# Designing a nanobody against BamE

The target is BamE, a subunit of the beta-barrel assembly machine, from Nitrobacteraceae.

Target sequence: MTRARTVIRIAGAILGLTCAPHAFAQQAPPSLVDTLPRGHYVRSGLAFACVTEAAGKLSHEQFKVLEYSCLRMGPLHVGMGAAALKGELGQPSRQVDGPNGTKVWVYFFGKTNNDPYLAASIWQDKLVAIQVTGRLPEDKFGFNGIALGAAAEDVTKQLGKPMVVRPSSEPNTDLWSYQPWTFSVEISSGRVTSIRVADPKFN

Starting nanobody, numbered sequentially along the chain: EVQLVESGGGLVQAGESLRLSCAASGSGYFIVFMGWYRQPPGKQREGVAAISWQGLKTYAESVKGRFAISKANAKNTVYLQMNSLRPEDTAVYYCKVYALDHEYWGQGTQVTVSS

Predicted starting complex, target first:
Amino acid sequence: MTRARTVIRIAGAILGLTCAPHAFAQQAPPSLVDTLPRGHYVRSGLAFACVTEAAGKLSHEQFKVLEYSCLRMGPLHVGMGAAALKGELGQPSRQVDGPNGTKVWVYFFGKTNNDPYLAASIWQDKLVAIQVTGRLPEDKFGFNGIALGAAAEDVTKQLGKPMVVRPSSEPNTDLWSYQPWTFSVEISSGRVTSIRVADPKFN
Amino acid sequence: EVQLVESGGGLVQAGESLRLSCAASGSGYFIVFMGWYRQPPGKQREGVAAISWQGLKTYAESVKGRFAISKANAKNTVYLQMNSLRPEDTAVYYCKVYALDHEYWGQGTQVTVSS
Repeated sequence: MTRARTVIRIAGAILGLTCAPHAFAQQAPPSLVDTLPRGHYVRSGLAFACVTEAAGKLSHEQFKVLEYSCLRMGPLHVGMGAAALKGELGQPSRQVDGPNGTKVWVYFFGKTNNDPYLAASIWQDKLVAIQVTGRLPEDKFGFNGIALGAAAEDVTKQLGKPMVVRPSSEPNTDLWSYQPWTFSVEISSGRVTSIRVADPKFN
Repeated sequence: EVQLVESGGGLVQAGESLRLSCAASGSGYFIVFMGWYRQPPGKQREGVAAISWQGLKTYAESVKGRFAISKANAKNTVYLQMNSLRPEDTAVYYCKVYALDHEYWGQGTQVTVSS
């Protein structure tokens, strides 16, 4: 009961989800993105590089989409199909309409307002954004070595200083944006309270 | 294994424009991003602009609105259009390429902006 009334927040100051040209999807085989090895972002000056130990073995077509090797949160990756998402997490706790014609699948990790939740934004059967939110630590759905409850200085160590810092819609919370890269964190009282990763092609 | 050739530097008057080019060559690599750094006299090297494979662009605040980075994908070449140049833009400009988990740097090209 209490969790069902929780307002689901999607950080509005992150580069927004916009509709890309749609593709009609059905029970499809794994996409090219599904074949990518796991990678991680390395900050280099004004930019990030998505790096993977398997870089020397990637095809030319895989290199064109290499960024998706790093747009991951725990077992999930941007670009995975909704069926694969259900395979990982089961049926969502709730489904709500999101901006720009997306559907948002919400997974509550407990029954109280203190327990974290995950919001998966879906466009035409593909995962286009992943956000984990909560005031309690949670480490299954980390991004680039950062998990809910991490210290803000650990975020700076992993990703460098944010490109833009803006107040969040949450009280006493800052949004750390790394635009034009499509990931961000929210910081409250020196701790990570949300992590968002989004598809750069979903304008 | 990656070679970088910068060109387009020189001496110009304040308010004028220059266009820098950097061509990457070699085999067995894939470019993740390309960019420009500069080292002003007596100062540390600083980032100027970068462009990713997908076309995402970033700029240092000091050049935003005056400089434009672009690339020619088929030629592995990055360009820096430098408009409204100021004496403070005087520096050696270096091309940087990130490929195969490594950074590669050019030899540098001098840009001098006189008043």

All structures and outcomes here are computed, and none has been measured in an experiment.

## Trial 1: Y98F

The starting design is the first parent, the best design so far against which a variant is compared. Its CDR3 residue Y98 packs against A49 on a target strand, and Y98F removes the ring's hydroxyl.

Predicted binding is essentially unchanged, so the parent stays. F98 keeps the contact with A49 and also reaches the target's V51. The hydroxyl appears to contribute little.

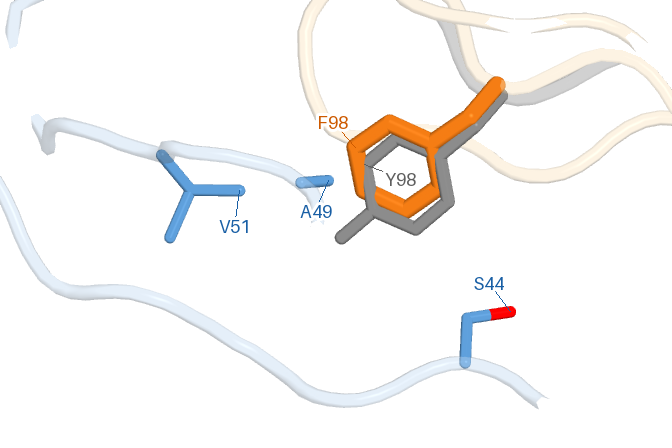
Y98F beside target S44, A49 and V51, with the old side chain in gray, the new one in orange and the target's residues in blue. Only one of the repeated predictions is pictured each time, with dashes for its possible hydrogen bonds; the text counts only contacts that most of the models share.

## Trial 2: T58K

In CDR2, T58 hydrogen-bonds to the backbone of target L46 and rests against the target's loop residues P180 and W181. T58K substitutes a long, positively charged side chain.

The variant ranks worse and is dropped. It cannot be placed on the target with confidence, so any explanation comes from the parent. Threonine offers a hydroxyl and a small nonpolar surface close to its backbone, a combination that lysine probably cannot reproduce in this space.

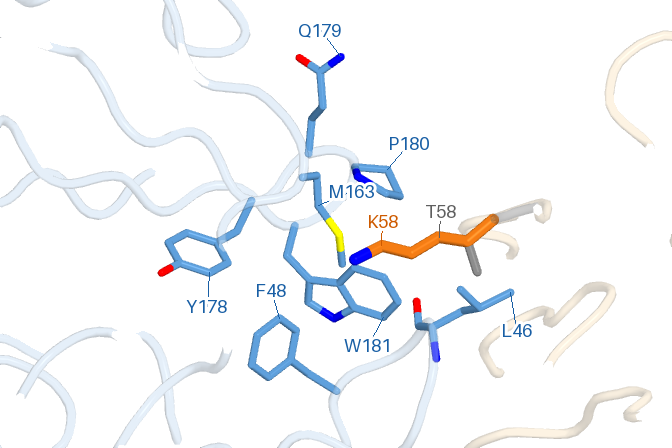
T58K laid onto the parent's pose, near target L46, F48, P180 and W181.

## Trial 3: W53Y

W53 of CDR2 only grazes F63 and K64 on a target helix. W53Y gives it a smaller ring tipped with a hydroxyl.

This design outperforms the parent in silico and replaces it. Y53 packs against K64, which suggests that the smaller ring settles more readily along the helix.

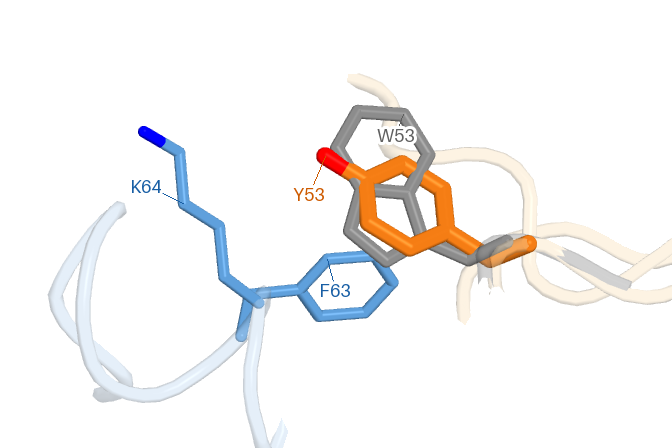
W53Y next to target F63 and K64.

## Trial 4: S52T/L56R

Both mutations lie in CDR2. S52 makes marginal contact with target W181, while L56 packs against P180 and W181. S52T adds a methyl group, and L56R introduces a positive charge.

The double mutant is predicted to bind better and becomes the parent. T52 now packs against W181. R56 forms a salt bridge with target E67 and lies against P180 and P200. Elsewhere, binder L100 gains contact with target F63, while the packing of binder Y53 on K64 and of binder Y98 on V51 is lost.

Arginine plausibly suits a site where a charge can pair with glutamate and a long stem can cover prolines. Threonine may fill a small gap beside the tryptophan. Because the mutations arrive together, neither can be credited alone.

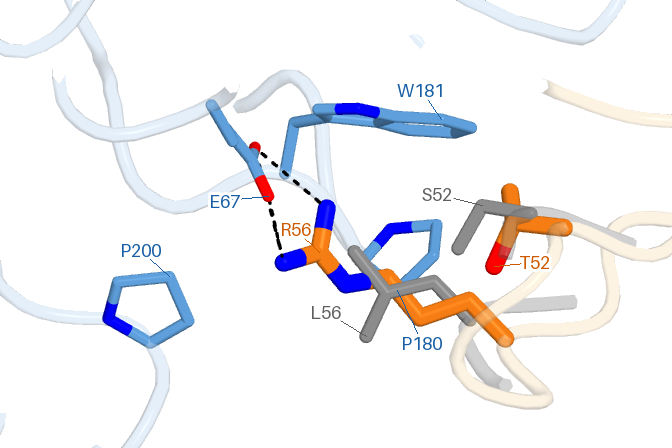
S52T/L56R with target E67, P180, W181 and P200.

## Trial 5: F30L

F30 in CDR1 packs against F63 on the target helix. F30L keeps the position hydrophobic but removes its aromatic ring.

Predicted binding is reduced, and F30 is retained. L30 still contacts F63, and binder R56 and Y98 even pick up target W181 and V51, respectively. A broad, flat ring probably makes a better partner for F63 than a branched aliphatic group does.

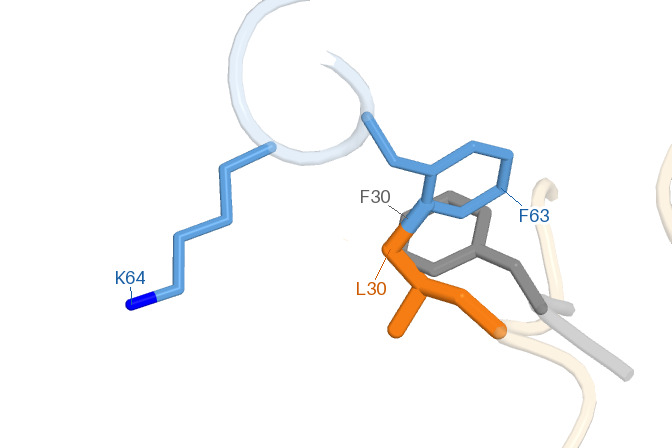
F30L near target F63 and K64.

## Trial 6: Y59M

The binder's Y59, in CDR2, just brushes L46 in a target loop. Y59M exchanges its ring for a flexible thioether chain.

The two designs rank about equally, and the parent is kept. M59 is just as loosely associated with L46, so this position seems peripheral to the interface.

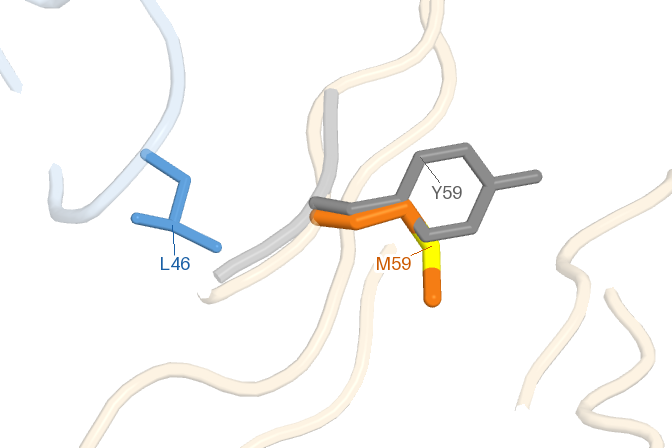
Y59M beside target L46.

## Trial 7: D101W

D101 in CDR3 lies against V51 on a target strand. D101W replaces the small acid with the largest aromatic side chain.

The variant is far inferior by the score and is discarded. W101 still packs against V51, so the contacts do not explain the drop. Its bulk or the lost charge may disturb CDR3. A hydrophobic neighbor on the target does not necessarily call for a large hydrophobic partner.

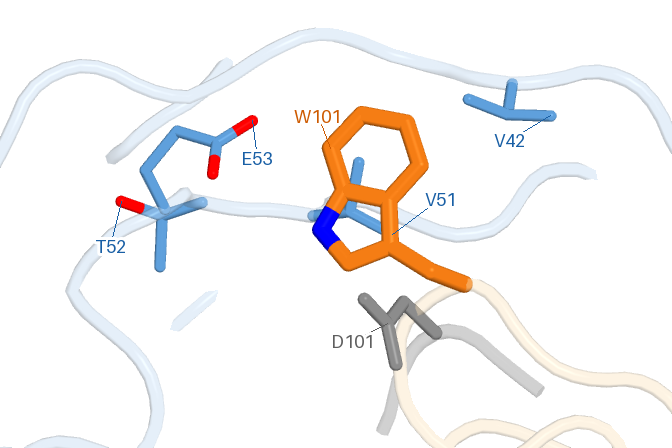
D101W with target V42, V51, T52 and E53.

## Trial 8: Y53W/R56K

In the parent, Y53 lightly touches target K64, and R56 pairs with target E67 while packing against P180 and P200. Y53W/R56K restores the tryptophan and swaps one basic residue for another.

This combination underperforms in silico and is not carried forward. W53 packs against K64. K56 preserves the salt bridge and the P180 contact but trades P200 for W181.

Tryptophan already ranked below tyrosine in trial 3, so it may account for the decline. Lysine may also be a poorer partner for E67 than arginine with its broad guanidinium group, but this trial cannot separate the effects.

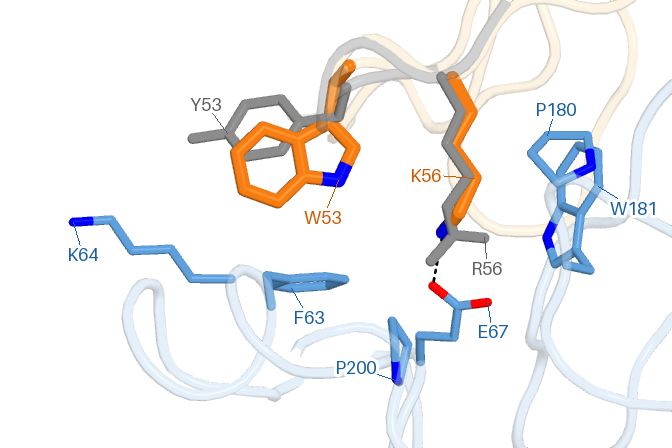
Y53W/R56K among target F63, K64, E67, P180, W181 and P200.

## Trial 9: Y98L/D101E

In CDR3, Y98 covers target S44 and A49, and D101 contacts target V51. Y98L removes the aromatic ring, while D101E lengthens the acid by one methylene.

The result ranks far worse, and the parent stands. No reliable binding pose emerges. Since phenylalanine is tolerated at position 98, loss of the flat ring is a plausible cause. Position 101 may instead need a short side chain, which would also fit D101W. Either mutation, or both, could be responsible.

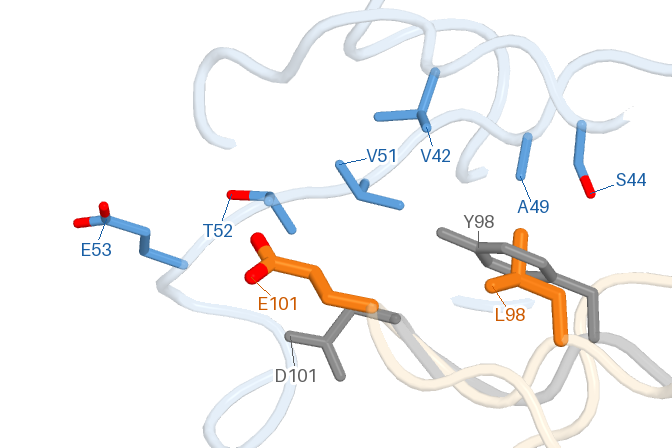
Y98L/D101E near target S44, A49 and V51.

## Trial 10: T52L

T52 in CDR2 sits against target W181. T52L removes the hydroxyl and enlarges the nonpolar side chain.

Predicted binding is sharply reduced, so threonine stays. The model finds no convincing placement for this variant. The space beside W181 may suit serine or threonine yet be too tight to take leucine without shifting CDR2.

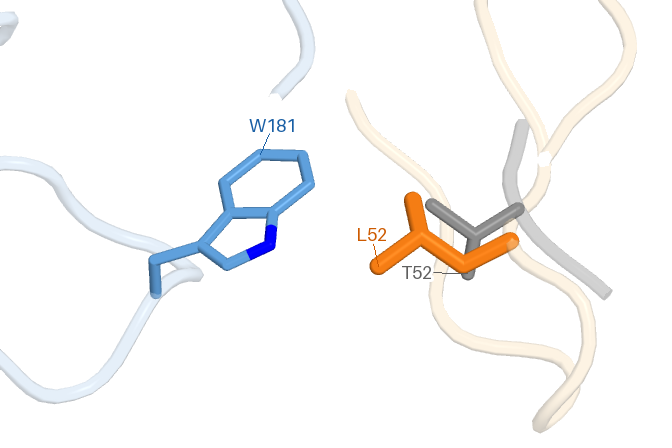
T52L beside target W181.

## Trial 11: F30G/Y53W

The binder's F30 packs against target F63, and its Y53 skims target K64. F30G deletes the first side chain entirely, and Y53W enlarges the second.

The variant is predicted to bind worse and is set aside. G30 hardly reaches F63, and W53 has no consistent partner, although binder Y98 gains contact with target V51. Both mutations appear to loosen the hold on the helix. This agrees with the single substitutions at these positions, though their shares of the loss are unknown.

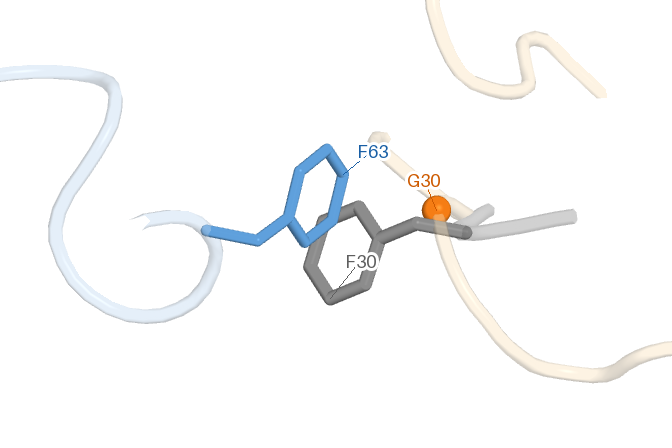
F30G, one of this trial's mutations, near target F63.

## Trial 12: A50L

A50 in CDR2 makes only faint contact with A47 on a target strand. A50L puts a much larger hydrophobic group there.

It underperforms by a wide margin in silico, and A50 is kept. The variant's position on the target is too uncertain to interpret. Leucine probably crowds the strand or neighboring binder residues. A faint contact need not mean that there is room to fill.

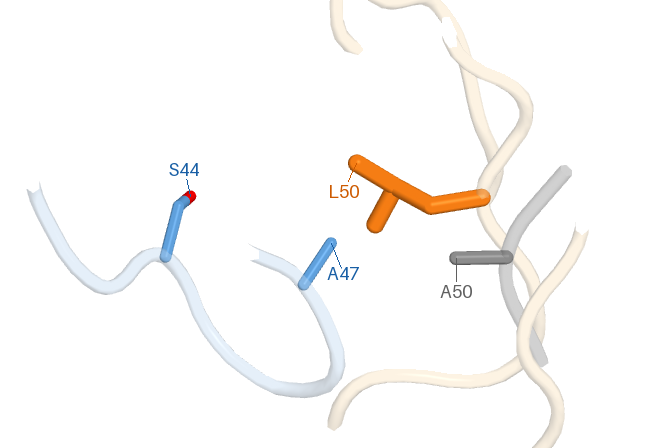
A50L with target S44 and A47.

## Trial 13: V32Q

V32 in CDR1 packs against A49 on the target strand. V32Q introduces a longer side chain ending in a neutral amide.

Predicted binding is greatly improved, and this design becomes the parent. Q32 packs against A49 and C50 and hydrogen-bonds to the backbone of C50. Binder F30 gains contact with target H60, and binder Y53 with target F63, while binder L100 loses F63.

Glutamine likely has the reach and polarity to satisfy a backbone group that valine's side chain cannot. The accompanying changes suggest that the binder also seats better against the helix.

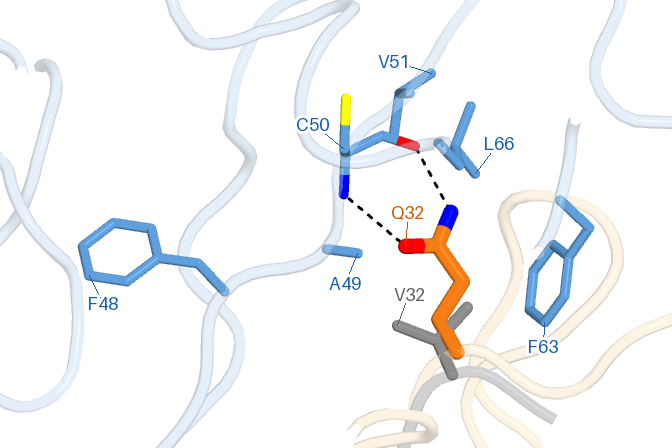
V32Q with target F48, A49, C50, V51, F63 and L66.

## Trial 14: Y98F

Y98 still packs against target S44 and A49. Y98F now removes its hydroxyl in a parent carrying the CDR1 and CDR2 mutations.

The ranking hardly moves, and tyrosine remains. F98 keeps these contacts and adds target V51. As in trial 1, either ring seems to serve, and the extra contact brings no clear predicted benefit.

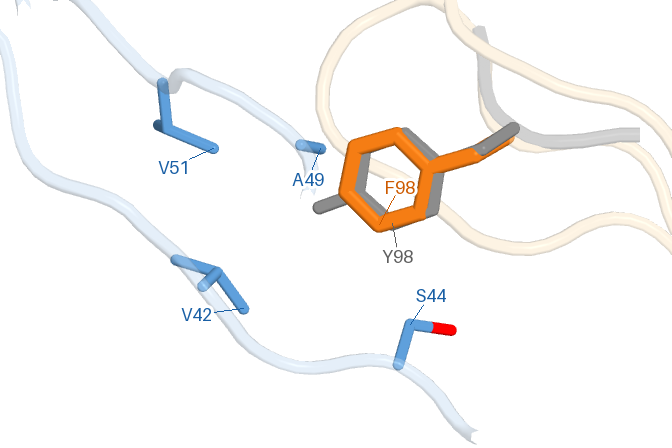
Y98F with target V42, S44, A49 and V51.

## Trial 15: Q32F

The binder's Q32 packs against target A49 and C50 and hydrogen-bonds to the C50 backbone. Q32F replaces its amide with an aromatic ring.

The variant is inferior by the score and is dropped. F32 spreads across target A49, C50, V51 and F63, but the backbone hydrogen bond disappears. Binder Q54 also loses its hydrogen bond to target E67, and binder D101 its packing on V51. Broader hydrophobic contact apparently fails to compensate for these losses.

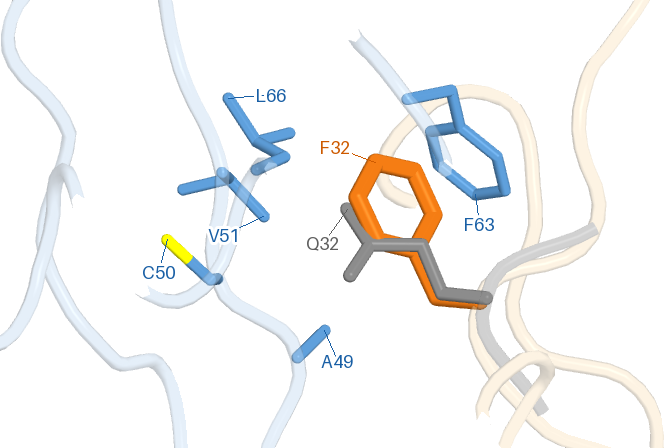
Q32F among target A49, C50, V51, F63 and L66.

## Trial 16: Q32K

Q32K changes the same contact with target A49 and C50, this time to a side chain that can donate hydrogen bonds but carries a positive charge.

It ranks worse than the parent, which keeps Q32. K32 retains the packing and the hydrogen bond to the C50 backbone, and adds target F63. Binder Q54 again loses its bond to target E67.

The backbone bond alone therefore does not explain glutamine's advantage. A charge may be costly in these largely nonpolar surroundings, and both lysine and phenylalanine may nudge the binder away from its favored position.

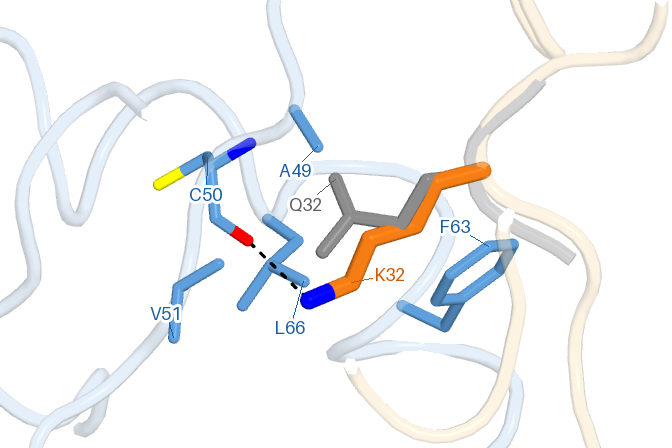
Q32K among target A49, C50, V51, F63 and L66.

## Trial 17: T52L

T52 continues to pack against target W181. T52L is now made in the parent that carries Q32.

The variant is predicted to bind worse and is not kept, though the penalty is smaller than in trial 10. This time there is a pose to examine, with L52 against W181. Binder Y37 gains a hydrogen bond to the backbone of target S44, and binder L100 packs against target A55 and F63. However, the hydrogen bonds from binder Q54 to target E67 and from binder T58 to the target L46 backbone are lost. Leucine seems to fit only by displacing CDR2, consistent with limited room at this position.

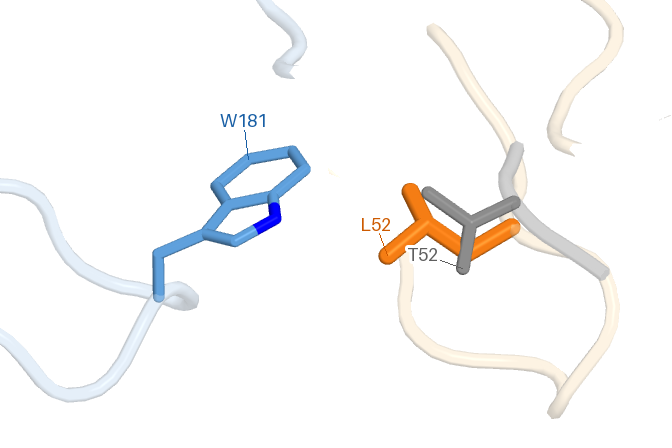
T52L against target W181 in the Q32 background.

## The final design

The best design is the one from trial 13, carrying V32Q/S52T/W53Y/L56R. It ranks far better than the starting nanobody, and its interface is predicted with confidence.

Final sequence: EVQLVESGGGLVQAGESLRLSCAASGSGYFIQFMGWYRQPPGKQREGVAAITYQGRKTYAESVKGRFAISKANAKNTVYLQMNSLRPEDTAVYYCKVYALDHEYWGQGTQVTVSS

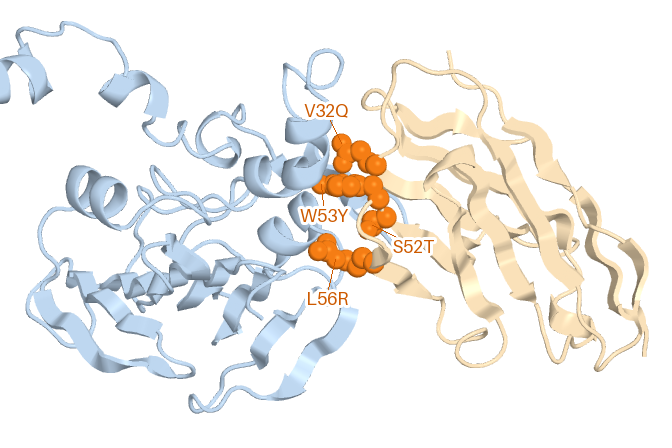
The final complex, with the target in pale blue, the binder in pale orange and the side chains that differ from the start as orange spheres.

## What the predictions favor

Along the target strand from S44 to V51, the predictions favor a mix of aromatic packing and hydrogen bonds. Binder position 32 does best with glutamine, a neutral residue that reaches the C50 backbone. Position 98 accepts tyrosine or phenylalanine over S44 and A49, and the short D101 is preferred to tryptophan beside V51. Binder F33 covers S44 and A47 to A49, while binder K96 and E103 hydrogen-bond to S44, although none of these was varied.

At the target helix, aromatic residues of moderate size are favored. Binder F30 packs against S59, H60 and F63. Binder Y53 packs against F63 and K64 and hydrogen-bonds to the backbone of L66 and E67. Target E67 also takes a hydrogen bond from binder Q54 and a salt bridge from binder R56, whose benefit is seen only together with S52T.

Near the target's P180 and W181, the predictions favor compact side chains: threonine at binder positions 52 and 58, the latter also bonding to the backbone of target L46.

They disfavor added bulk at binder positions 50, 52 and 101, lysine at 58, lysine or phenylalanine at 32, tryptophan at 53 and loss of the ring at 30. Extra packing is not expected to help when it comes at the cost of the hydrogen bonds that anchor CDR1 and CDR2.